# A nanobody against a DUF2442 domain-containing protein

The site on this DUF2442 domain-containing protein from Eubacteriales poses a mixed chemical problem. A helix presents leucine and methionine close to an aspartate, while neighbouring strands and loops offer proline, histidines and glutamine. A nanobody must cover the nonpolar surface without stranding polar groups. All structures and binding outcomes here are computed, and none is measured.

Target sequence: MFYKVKEVQPLPAYHLLIRFVTGEYKQYHVAPLFEKWDIFKTLSSVKGLFEQVKVDAGGYGISWNDDIDLSCNELWENGTPIEPATADDLRTMQAACEEYAQSETVNHNGIN

Starting nanobody: EVQLVESGGGLVQAGGSLRLSCVASGIDLSDSLNAWYRQPPGNERDWVATIYEGATHYADSVKGRFTVSRDNAKNTLYLQMNSLEPEDTATYYCWDLNANIWGQGTLVTVSS

The two are predicted to dock like this:
């Protein structure tokens, strides 16, 4: 049985928000995989790569690139349930963190 | 055992201050996103404040009055609450993203 993915969104601290075709939300912590699989360390060492995650055709998994992916059933079995309201807060925080980091860079270095 | 324990709640007059603590055991707060939430009596749980990688974010209703901080040596999250108002009355919860775990809550009552 395949618990197909409908949507994936990056969250802070190498977490993913997953919405399944069934309508259920789970969060999945990717960082523990860095110790298990060396290829996953690329997600932390290459700027911007983690945020490039996409749902695979048919919802059978998610991918960051041709080399780094996770199956839909991995996400289902090892993700943990998250309330929709908490997921919304995290999406808002992620967007604010990106805007703050951009603003801080412009203002931070003292040449502003 | 992974656990978050809040403390510091109590009864305070409007205009007063309280500092809440959230002590973590079994997990390390320093590489995670941590948040404070509150649940007013008879209402939904609302986001209050977040700390991640040294950056802090606040709900509009508490900006300028509340400060979230973290002491990594004590593995403890704090919420400094100043200029308290009756509408701040709620049970306050801490949350850790990496473990996806909530504390038991600590009740804050602000009397007029």
């Amino acid at each position: 049985m395949f618990y197909k993915v409908k949507e994936v969104q990056p969250l802070p601290a190498y977490h993913l928000l997953i919405r399944f075709v069934t309508g259920e939300y789970k969060q999945y912590h990717v960082a523990p995989l860095f110790e298990k699989w060396d290829i996953f360390k690329t997600l932390s060492s290459v700027k911007g790569l983690f945020e490039q995650v996409k749902v695979d055709a048919g919802g059978y998994g998610i991918s960051w690139n041709d080399d780094i992916d996770l199956s839909c059933n991995e996400l289902w079995e090892n993700g943990t349930p998250i309330e929709p309201a908490t997921a919304d807060d995290l999406r808002t925080m992620q967007a604010a963190c990106e805007e703050y980091a951009q603003s801080e860079t412009v203002n931070h270095n003292g040449i502003n | 055992e992974v656990q978050l324990v809040e403390s510091g709640g109590g009864l305070v007059q409007a205009g007063g201050s309280l500092r809440l603590s959230c002590v973590a055991s079994g997990i390390d707060l320093s590489d995670s996103l941590n948040a404070w939430y509150r649940q007013p009596p008879g209402n939904e749980r609302d986001w209050v404040a977040t700390i991640y990688e040294g950056a802090t974010h606040y709900a509009d209703s508490v900006k300028g009055r509340f400060t979230v901080s973290r002491d990594n040596a004590k593995n403890t999250l704090y919420l400094q609450m100043n200029s308290l108002e009756p509408e701040d009355t709620a049970t306050y919860y801490c949350w850790d993203l990496n473990a996806n775990i909530w504390g038991q809550g600590t009740l804050v009552t602000v009397s007029s």

Numbering runs sequentially along each chain, not by an antibody scheme. Replacements are always in the binder, and each mutant is made from and compared with the template, the best design so far.

Mutant 1. The replacements are p.Thr50Trp in CDR2 and p.Asn98Thr in CDR3. Binder Thr50 rests on target Met93, and Asn98 on target His15 and His29. The pair is predicted to be harmless but no help, and the template stays. Trp50 still meets the methionine, while Thr98 keeps only target His15. The larger ring finds no new partner, which may explain the absence of a gain.

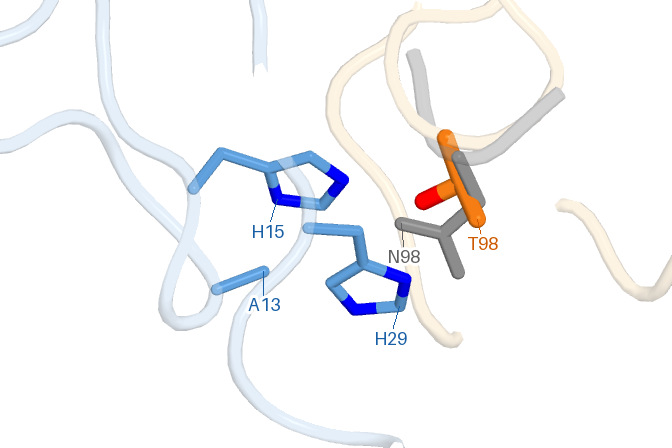
The replacement p.Asn98Thr near target Ala13, His15 and His29, with the old side chain gray, the new one orange and target residues blue. Only one of the repeated predictions is pictured each time, with dashes for its possible hydrogen bonds; some don't hold up in repeat predictions, and the text doesn't count them.

Mutant 2. This combines p.Tyr52Arg, p.Gly54Arg and p.His57Leu in CDR2 with p.Ala99Gly in CDR3. Binder Tyr52 covers target Pro12 and Ala13 and hydrogen-bonds to the latter's backbone, His57 touches target Ala96, and the other two lack steady contacts. The result is a large predicted loss, with no reliable placement of the binder. Trading an aromatic ring for a charge on a nonpolar patch is one plausible cause.

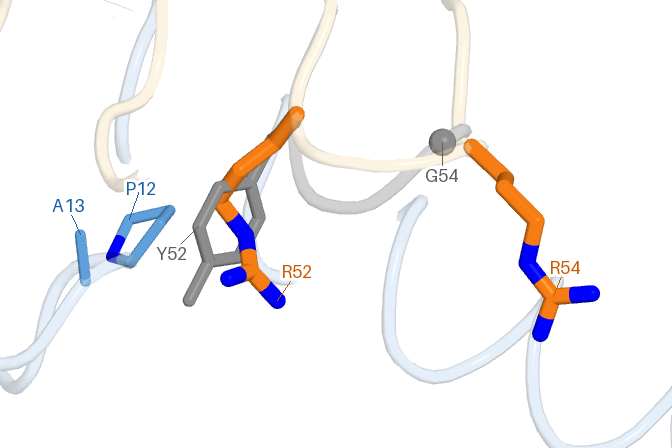
The replacements p.Tyr52Arg and p.Gly54Arg near target Pro12 and Ala13, with the two designs superimposed.

Mutant 3. Here p.Asp31Leu in CDR1 joins p.Thr50Asn, p.Asn98Thr and p.Asn100Arg. Binder Asp31 grazes target Ala13, Thr50 meets target Met93, and Asn98 lies against target His15 and His29. Binder Asn100 touches target Gln27 and hydrogen-bonds to target Thr80 and the Pro81 backbone. The mutant scores below the template, and its position on the target is uncertain. Since Thr98 is tolerated in mutant 1, suspicion falls on the others, perhaps the polar amide beside methionine or the long arginine.

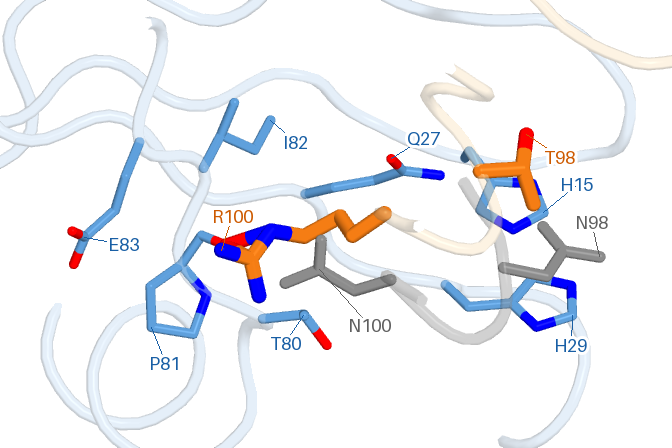
The replacements p.Asn100Arg and p.Asn98Thr, with target His15, Gln27, His29, Thr80 and Pro81.

Mutant 4. The set is p.Leu33Asp in CDR1, p.Thr50Ser, p.Leu97Ile and p.Asn100Arg. Binder Leu33 spans target Pro12 and Met93, Thr50 shares that methionine, Leu97 touches target His15 and Leu90, and Asn100 bonds to the target's Thr80 loop. By the model, this mutant is far less likely to bind, and no dependable complex emerges. Burying a carboxylate between proline and methionine should be costly, although that change is not isolated.

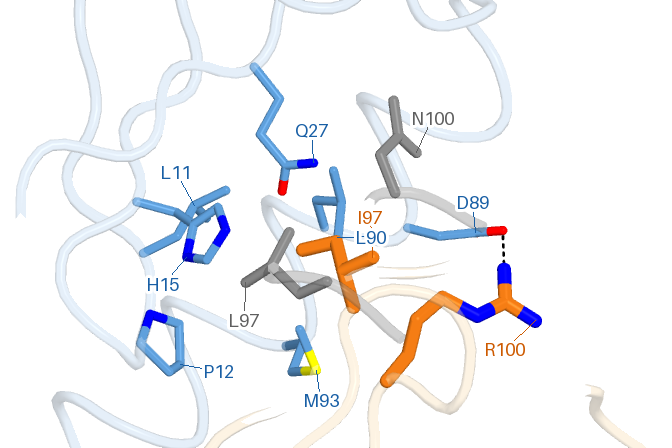
The replacements p.Leu97Ile and p.Asn100Arg, with target residues including Pro12, His15, Gln27 and Leu90.

Mutant 5. This carries p.Thr50Ser, p.Leu97Met, p.Asn98Arg and p.Asn100Gly. The old side chains contact, respectively, target Met93, His15 and Leu90, His15 and His29, and Gln27, Thr80 and Pro81. Together the replacements are predicted to be very harmful. The binding geometry is unresolved, so no single cause can be assigned. Remodelling so much of CDR3 may remove too much support at once.

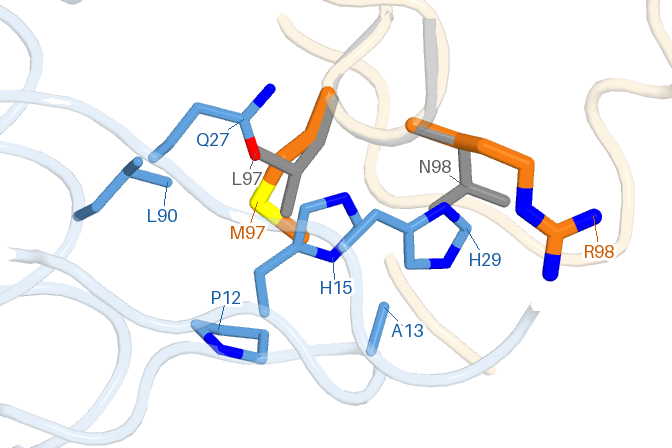
The replacements p.Leu97Met and p.Asn98Arg near target His15, His29 and Leu90, with the two designs superimposed.

Mutant 6. The sole replacement, p.Asn98Asp, turns the amide beside target His15 and His29 into a carboxylate. It scores far below the template and leaves the binder without a convincing position. Shape hardly changes, so the likely cause is the added charge or the lost hydrogen-bond donor. The tolerated threonine of mutant 1 is, like asparagine, neutral and able to donate.

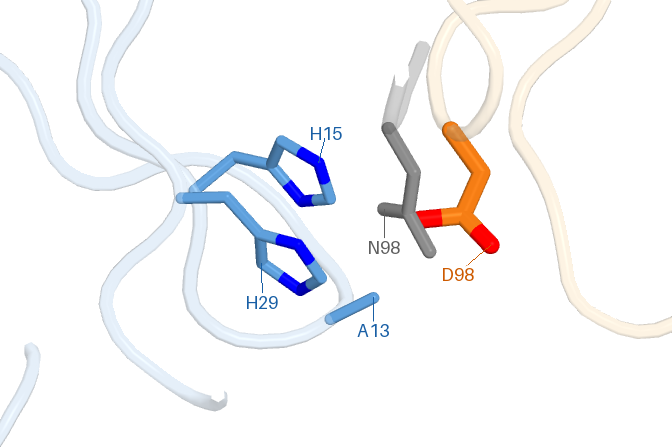
The replacement p.Asn98Asp near target Ala13, His15 and His29.

Mutant 7. The replacements are p.Leu33Ala, p.His57Phe, p.Tyr58Thr and p.Asn100Ala. Binder Leu33 lies on target Pro12 and Met93, His57 on target Ala96, and Asn100 against target Gln27, Thr80 and Pro81; Tyr58 in CDR2 has no steady partner. A predicted gain follows, making this the template. The binder shifts, and Phe57 settles against target Cys97 and Tyr100, while both new alanines make only glancing contact and Thr58 has no steady contact.

In the binder's framework, Arg45 gains a salt bridge to target Asp89, Tyr37 moves its hydrogen bond to that residue's backbone, and Trp47 reaches target Ala96. Binder Asn98 stops packing on target His15. Smaller side chains may permit a closer fit to the helix, but the credit belongs to the whole set.

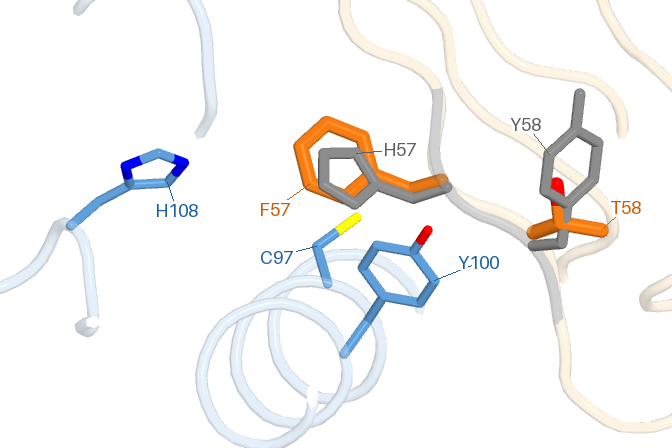
The replacements p.His57Phe and p.Tyr58Thr near target Cys97, Tyr100 and His108, with the two designs superimposed.

Mutant 8. This introduces p.Asn34Leu in CDR1, p.Phe57Leu, p.Leu97Phe and p.Ala100Asn. Binder Asn34 has no steady contact, Phe57 meets target Cys97 and Tyr100, and Ala100 skims target Gln27, Thr80 and Ile82. Binder Leu97 now packs against target Leu11, Pro12 and His15, with a backbone hydrogen bond to target Gln27. The predicted loss is large, and the model cannot place the binder with confidence. Removing the ring at binder position 57 or crowding position 97 could be responsible.

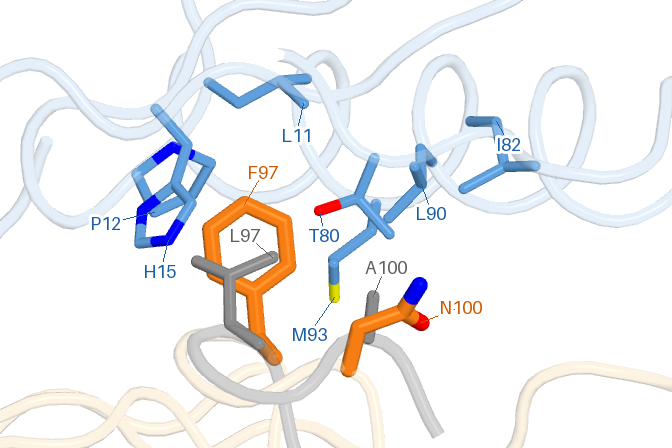
The replacements p.Leu97Phe and p.Ala100Asn, with target residues including Leu11, Pro12, His15, Thr80 and Leu90.

Mutant 9. Here p.Phe57Tyr accompanies p.Ala99Gly. Binder Phe57 lies against target Cys97 and Tyr100, whereas Ala99 has no steady partner. The pair is predicted to be helpful, and this becomes the template. Tyr57 keeps the same neighbours and Gly99 gains none, so the contacts do not explain the improvement. A more polar ring edge or a more pliable CDR3 might contribute.

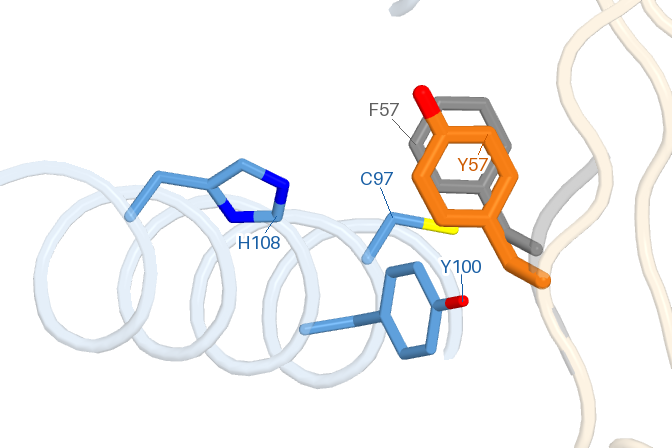
The replacement p.Phe57Tyr near target Cys97, Tyr100 and His108.

Mutant 10. The single replacement p.Leu97Met alters the side chain lying on target Leu11, Pro12 and His15. It scores far above the template and takes its place. Met97 keeps those contacts and the backbone bond to target Gln27, and also reaches target Leu90. Its longer, unbranched chain probably fills the space between strand and helix better, outweighing the loss of binder Tyr52's hydrogen bond to target Ala13. The same replacement appears in mutant 5, where its companions or the earlier template may mask its value.

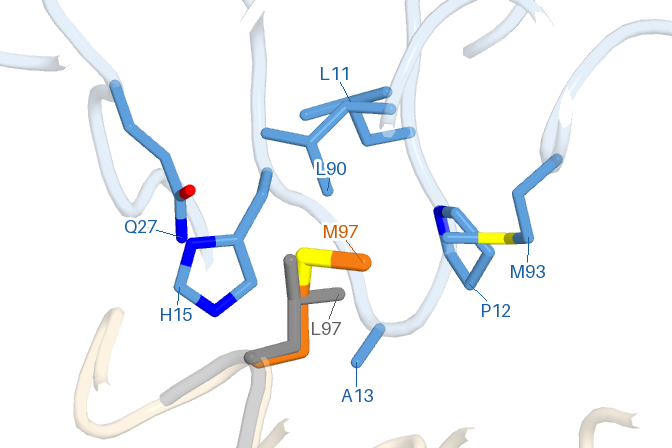
The replacement p.Leu97Met, with target residues including Leu11, Pro12, His15, Gln27 and Leu90.

Mutant 11. With p.Tyr57Trp, the ring against target Cys97 and Tyr100 grows larger. Predicted binding is about unchanged, and the template is retained. Trp57 has the same partners, while binder Tyr52 loses its packing on target Pro12. This position seems to accept several aromatic rings without rewarding extra bulk.

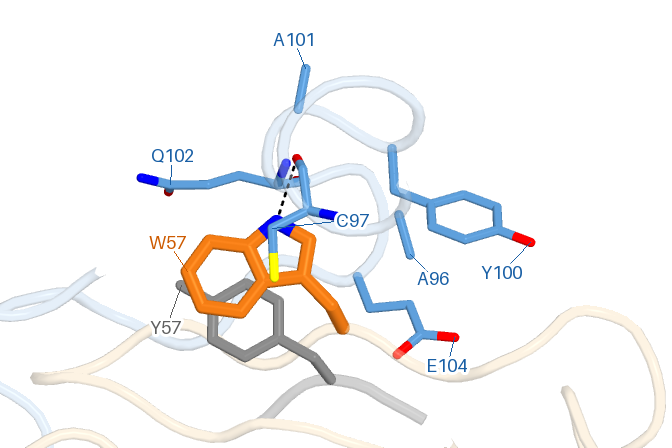
The replacement p.Tyr57Trp, with target residues including Ala96, Cys97 and Tyr100.

Mutant 12. The replacement p.Thr58Ser removes a methyl group from a residue that only brushes target Tyr100. It scores level with the template, which stays. Ser58 makes the same faint contact, suggesting that the methyl contributes little.

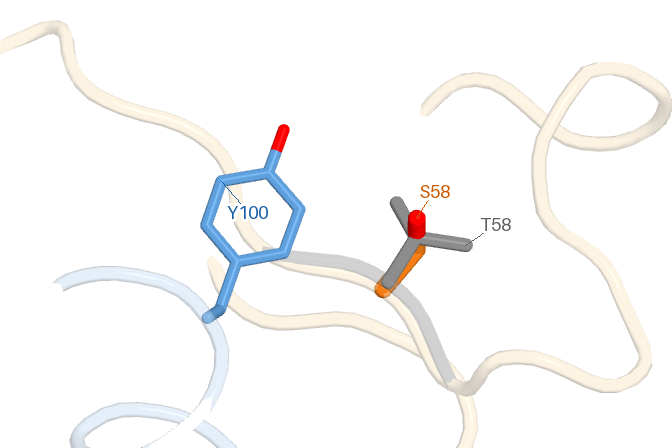
The replacement p.Thr58Ser beside target Tyr100.

Mutant 13. This combines p.Ala33Leu, p.Asn34Thr, p.Met97Leu and p.Ala100Asn. Binder Ala33 touches target Pro12, Asn34 has no steady contact, Met97 links the target's Leu11 strand to Leu90, and Ala100 skims target Gln27, Thr80 and Ile82. The model finds binding much less likely and gives no trustworthy arrangement. Reversing mutant 10 probably contributes, and the larger starting residues at binder positions 33 and 100 may fit the shifted interface poorly.

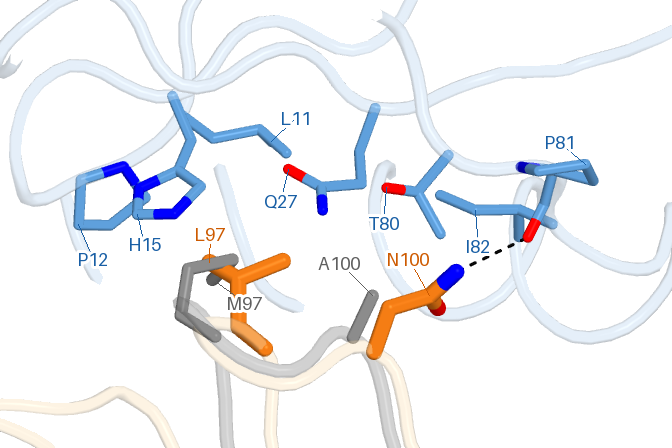
The replacements p.Met97Leu and p.Ala100Asn, with target residues including Leu11, Pro12, His15, Gln27 and Thr80.

Mutant 14. Two starting residues return through p.Thr58Tyr and p.Met97Leu. Binder Thr58 grazes target Tyr100, and Met97 contacts target Leu11, Pro12, His15, Gln27 and Leu90. The outcome is a large predicted loss. Tyr58 remains peripheral, while Leu97 holds the strand contacts but falls short of target Leu90. This mirrors mutant 10 and points to the methionine, though a cost from the tyrosine is not excluded.

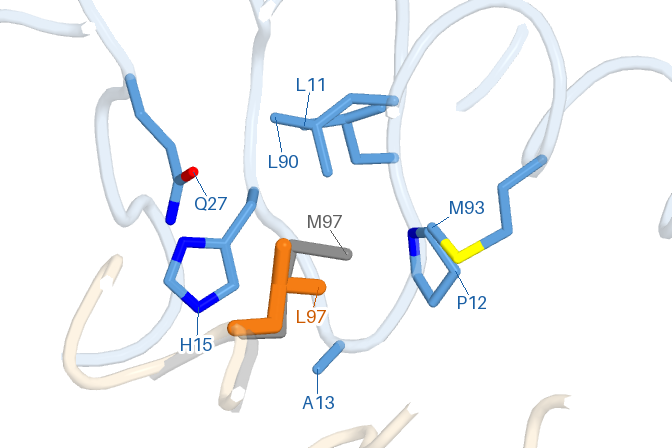
The replacement p.Met97Leu, with target residues including Leu11, Pro12, His15, Gln27 and Leu90.

Mutant 15. The set is p.Thr56Leu in CDR2, p.Met97His, p.Asn98Tyr and p.Ala100Asn. Binder Thr56 lightly touches target Tyr100, Met97 sits between target Leu11 and Leu90, Asn98 hydrogen-bonds to target His15, and Ala100 skims the target's Thr80 loop. This mutant scores far below the template, with no settled position. A rigid, polar histidine probably substitutes poorly for methionine, and tyrosine may disrupt the neighbouring hydrogen bond.

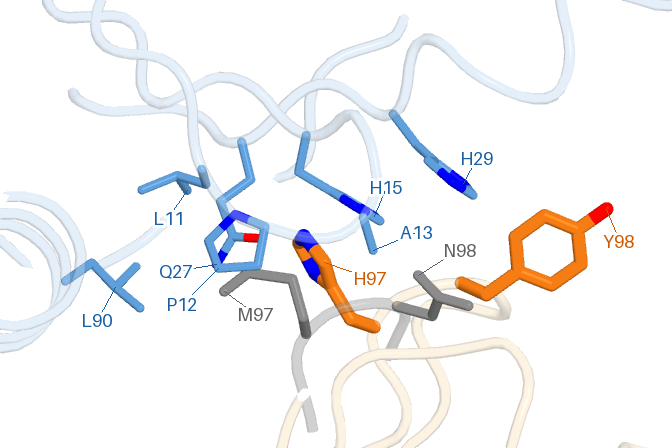
The replacements p.Met97His and p.Asn98Tyr, with target residues including Leu11, His15, His29 and Leu90.

Mutant 16. The lone replacement p.Ser32Arg affects a CDR1 residue in marginal contact with target Ala13. It is predicted to be very harmful, and the complex is no longer well defined. So faint a contact does not explain the loss. Arginine may crowd the interface edge or distort the loop.

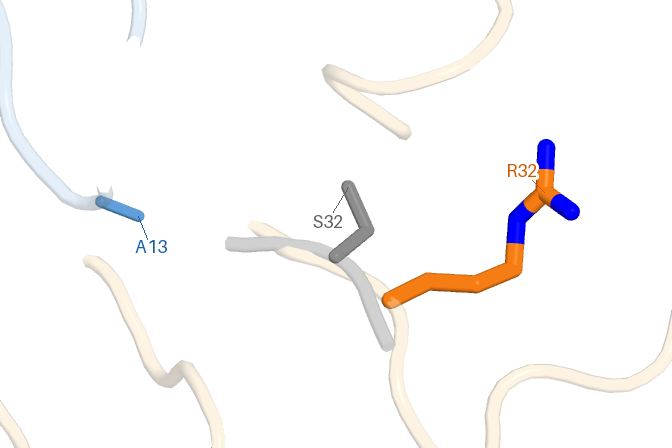
The replacement p.Ser32Arg beside target Ala13.

Mutant 17. This carries p.Tyr52Arg, p.Tyr57Leu, p.Asn98Arg and p.Ala100Val. Binder Tyr52 covers target Pro12 and Ala13, Tyr57 meets target Cys97 and Tyr100, Asn98 bonds to target His15, and Ala100 grazes target Gln27, Thr80 and Ile82. A large predicted loss results, without a credible bound arrangement. Losing both CDR2 rings while adding charges plausibly undermines both ends of the interface.

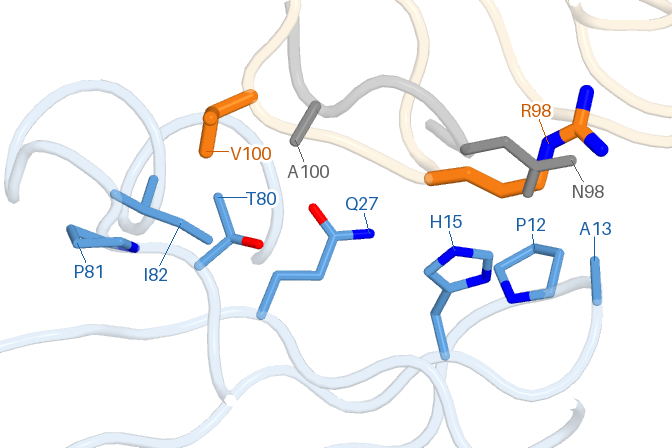
The replacements p.Ala100Val and p.Asn98Arg, with target residues including His15, Gln27, Thr80 and Ile82.

The best design overall is mutant 10, which scores far above the start and has a confidently modelled interface. It carries p.Leu33Ala, p.His57Tyr, p.Tyr58Thr, p.Leu97Met, p.Ala99Gly and p.Asn100Ala.

Final nanobody: EVQLVESGGGLVQAGGSLRLSCVASGIDLSDSANAWYRQPPGNERDWVATIYEGATYTADSVKGRFTVSRDNAKNTLYLQMNSLEPEDTATYYCWDMNGAIWGQGTLVTVSS

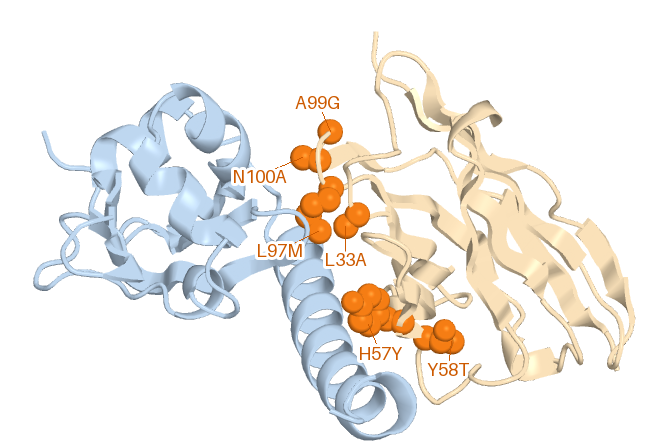
The final complex, with the target pale blue, the binder pale orange and side chains that differ from the start as orange spheres.

The predictions favor a binder that grips the target's helix and strands together. The clearest preference is methionine at binder position 97, reaching from target Leu11, Pro12 and His15 to Leu90. They also favor an aromatic ring at binder 57 against target Cys97 and Tyr100, and a small, neutral hydrogen-bonding residue at binder 98 beside target His15. Binder Tyr52 covers target Pro12 and Ala13, while Trp47, Thr50, Trp95 and Trp102 line the helix, and Tyr37 and Arg45 engage target Asp89. Small residues at binder 33, 58, 99 and 100 suit the best model, though none is shown to help alone.

The predictions argue against aspartate at binder 98, arginine at 32 and a return to leucine at 97. Arginine at binder 52, 98 or 100 and leucine at 57 also merit caution, but appear only within combinations that score poorly.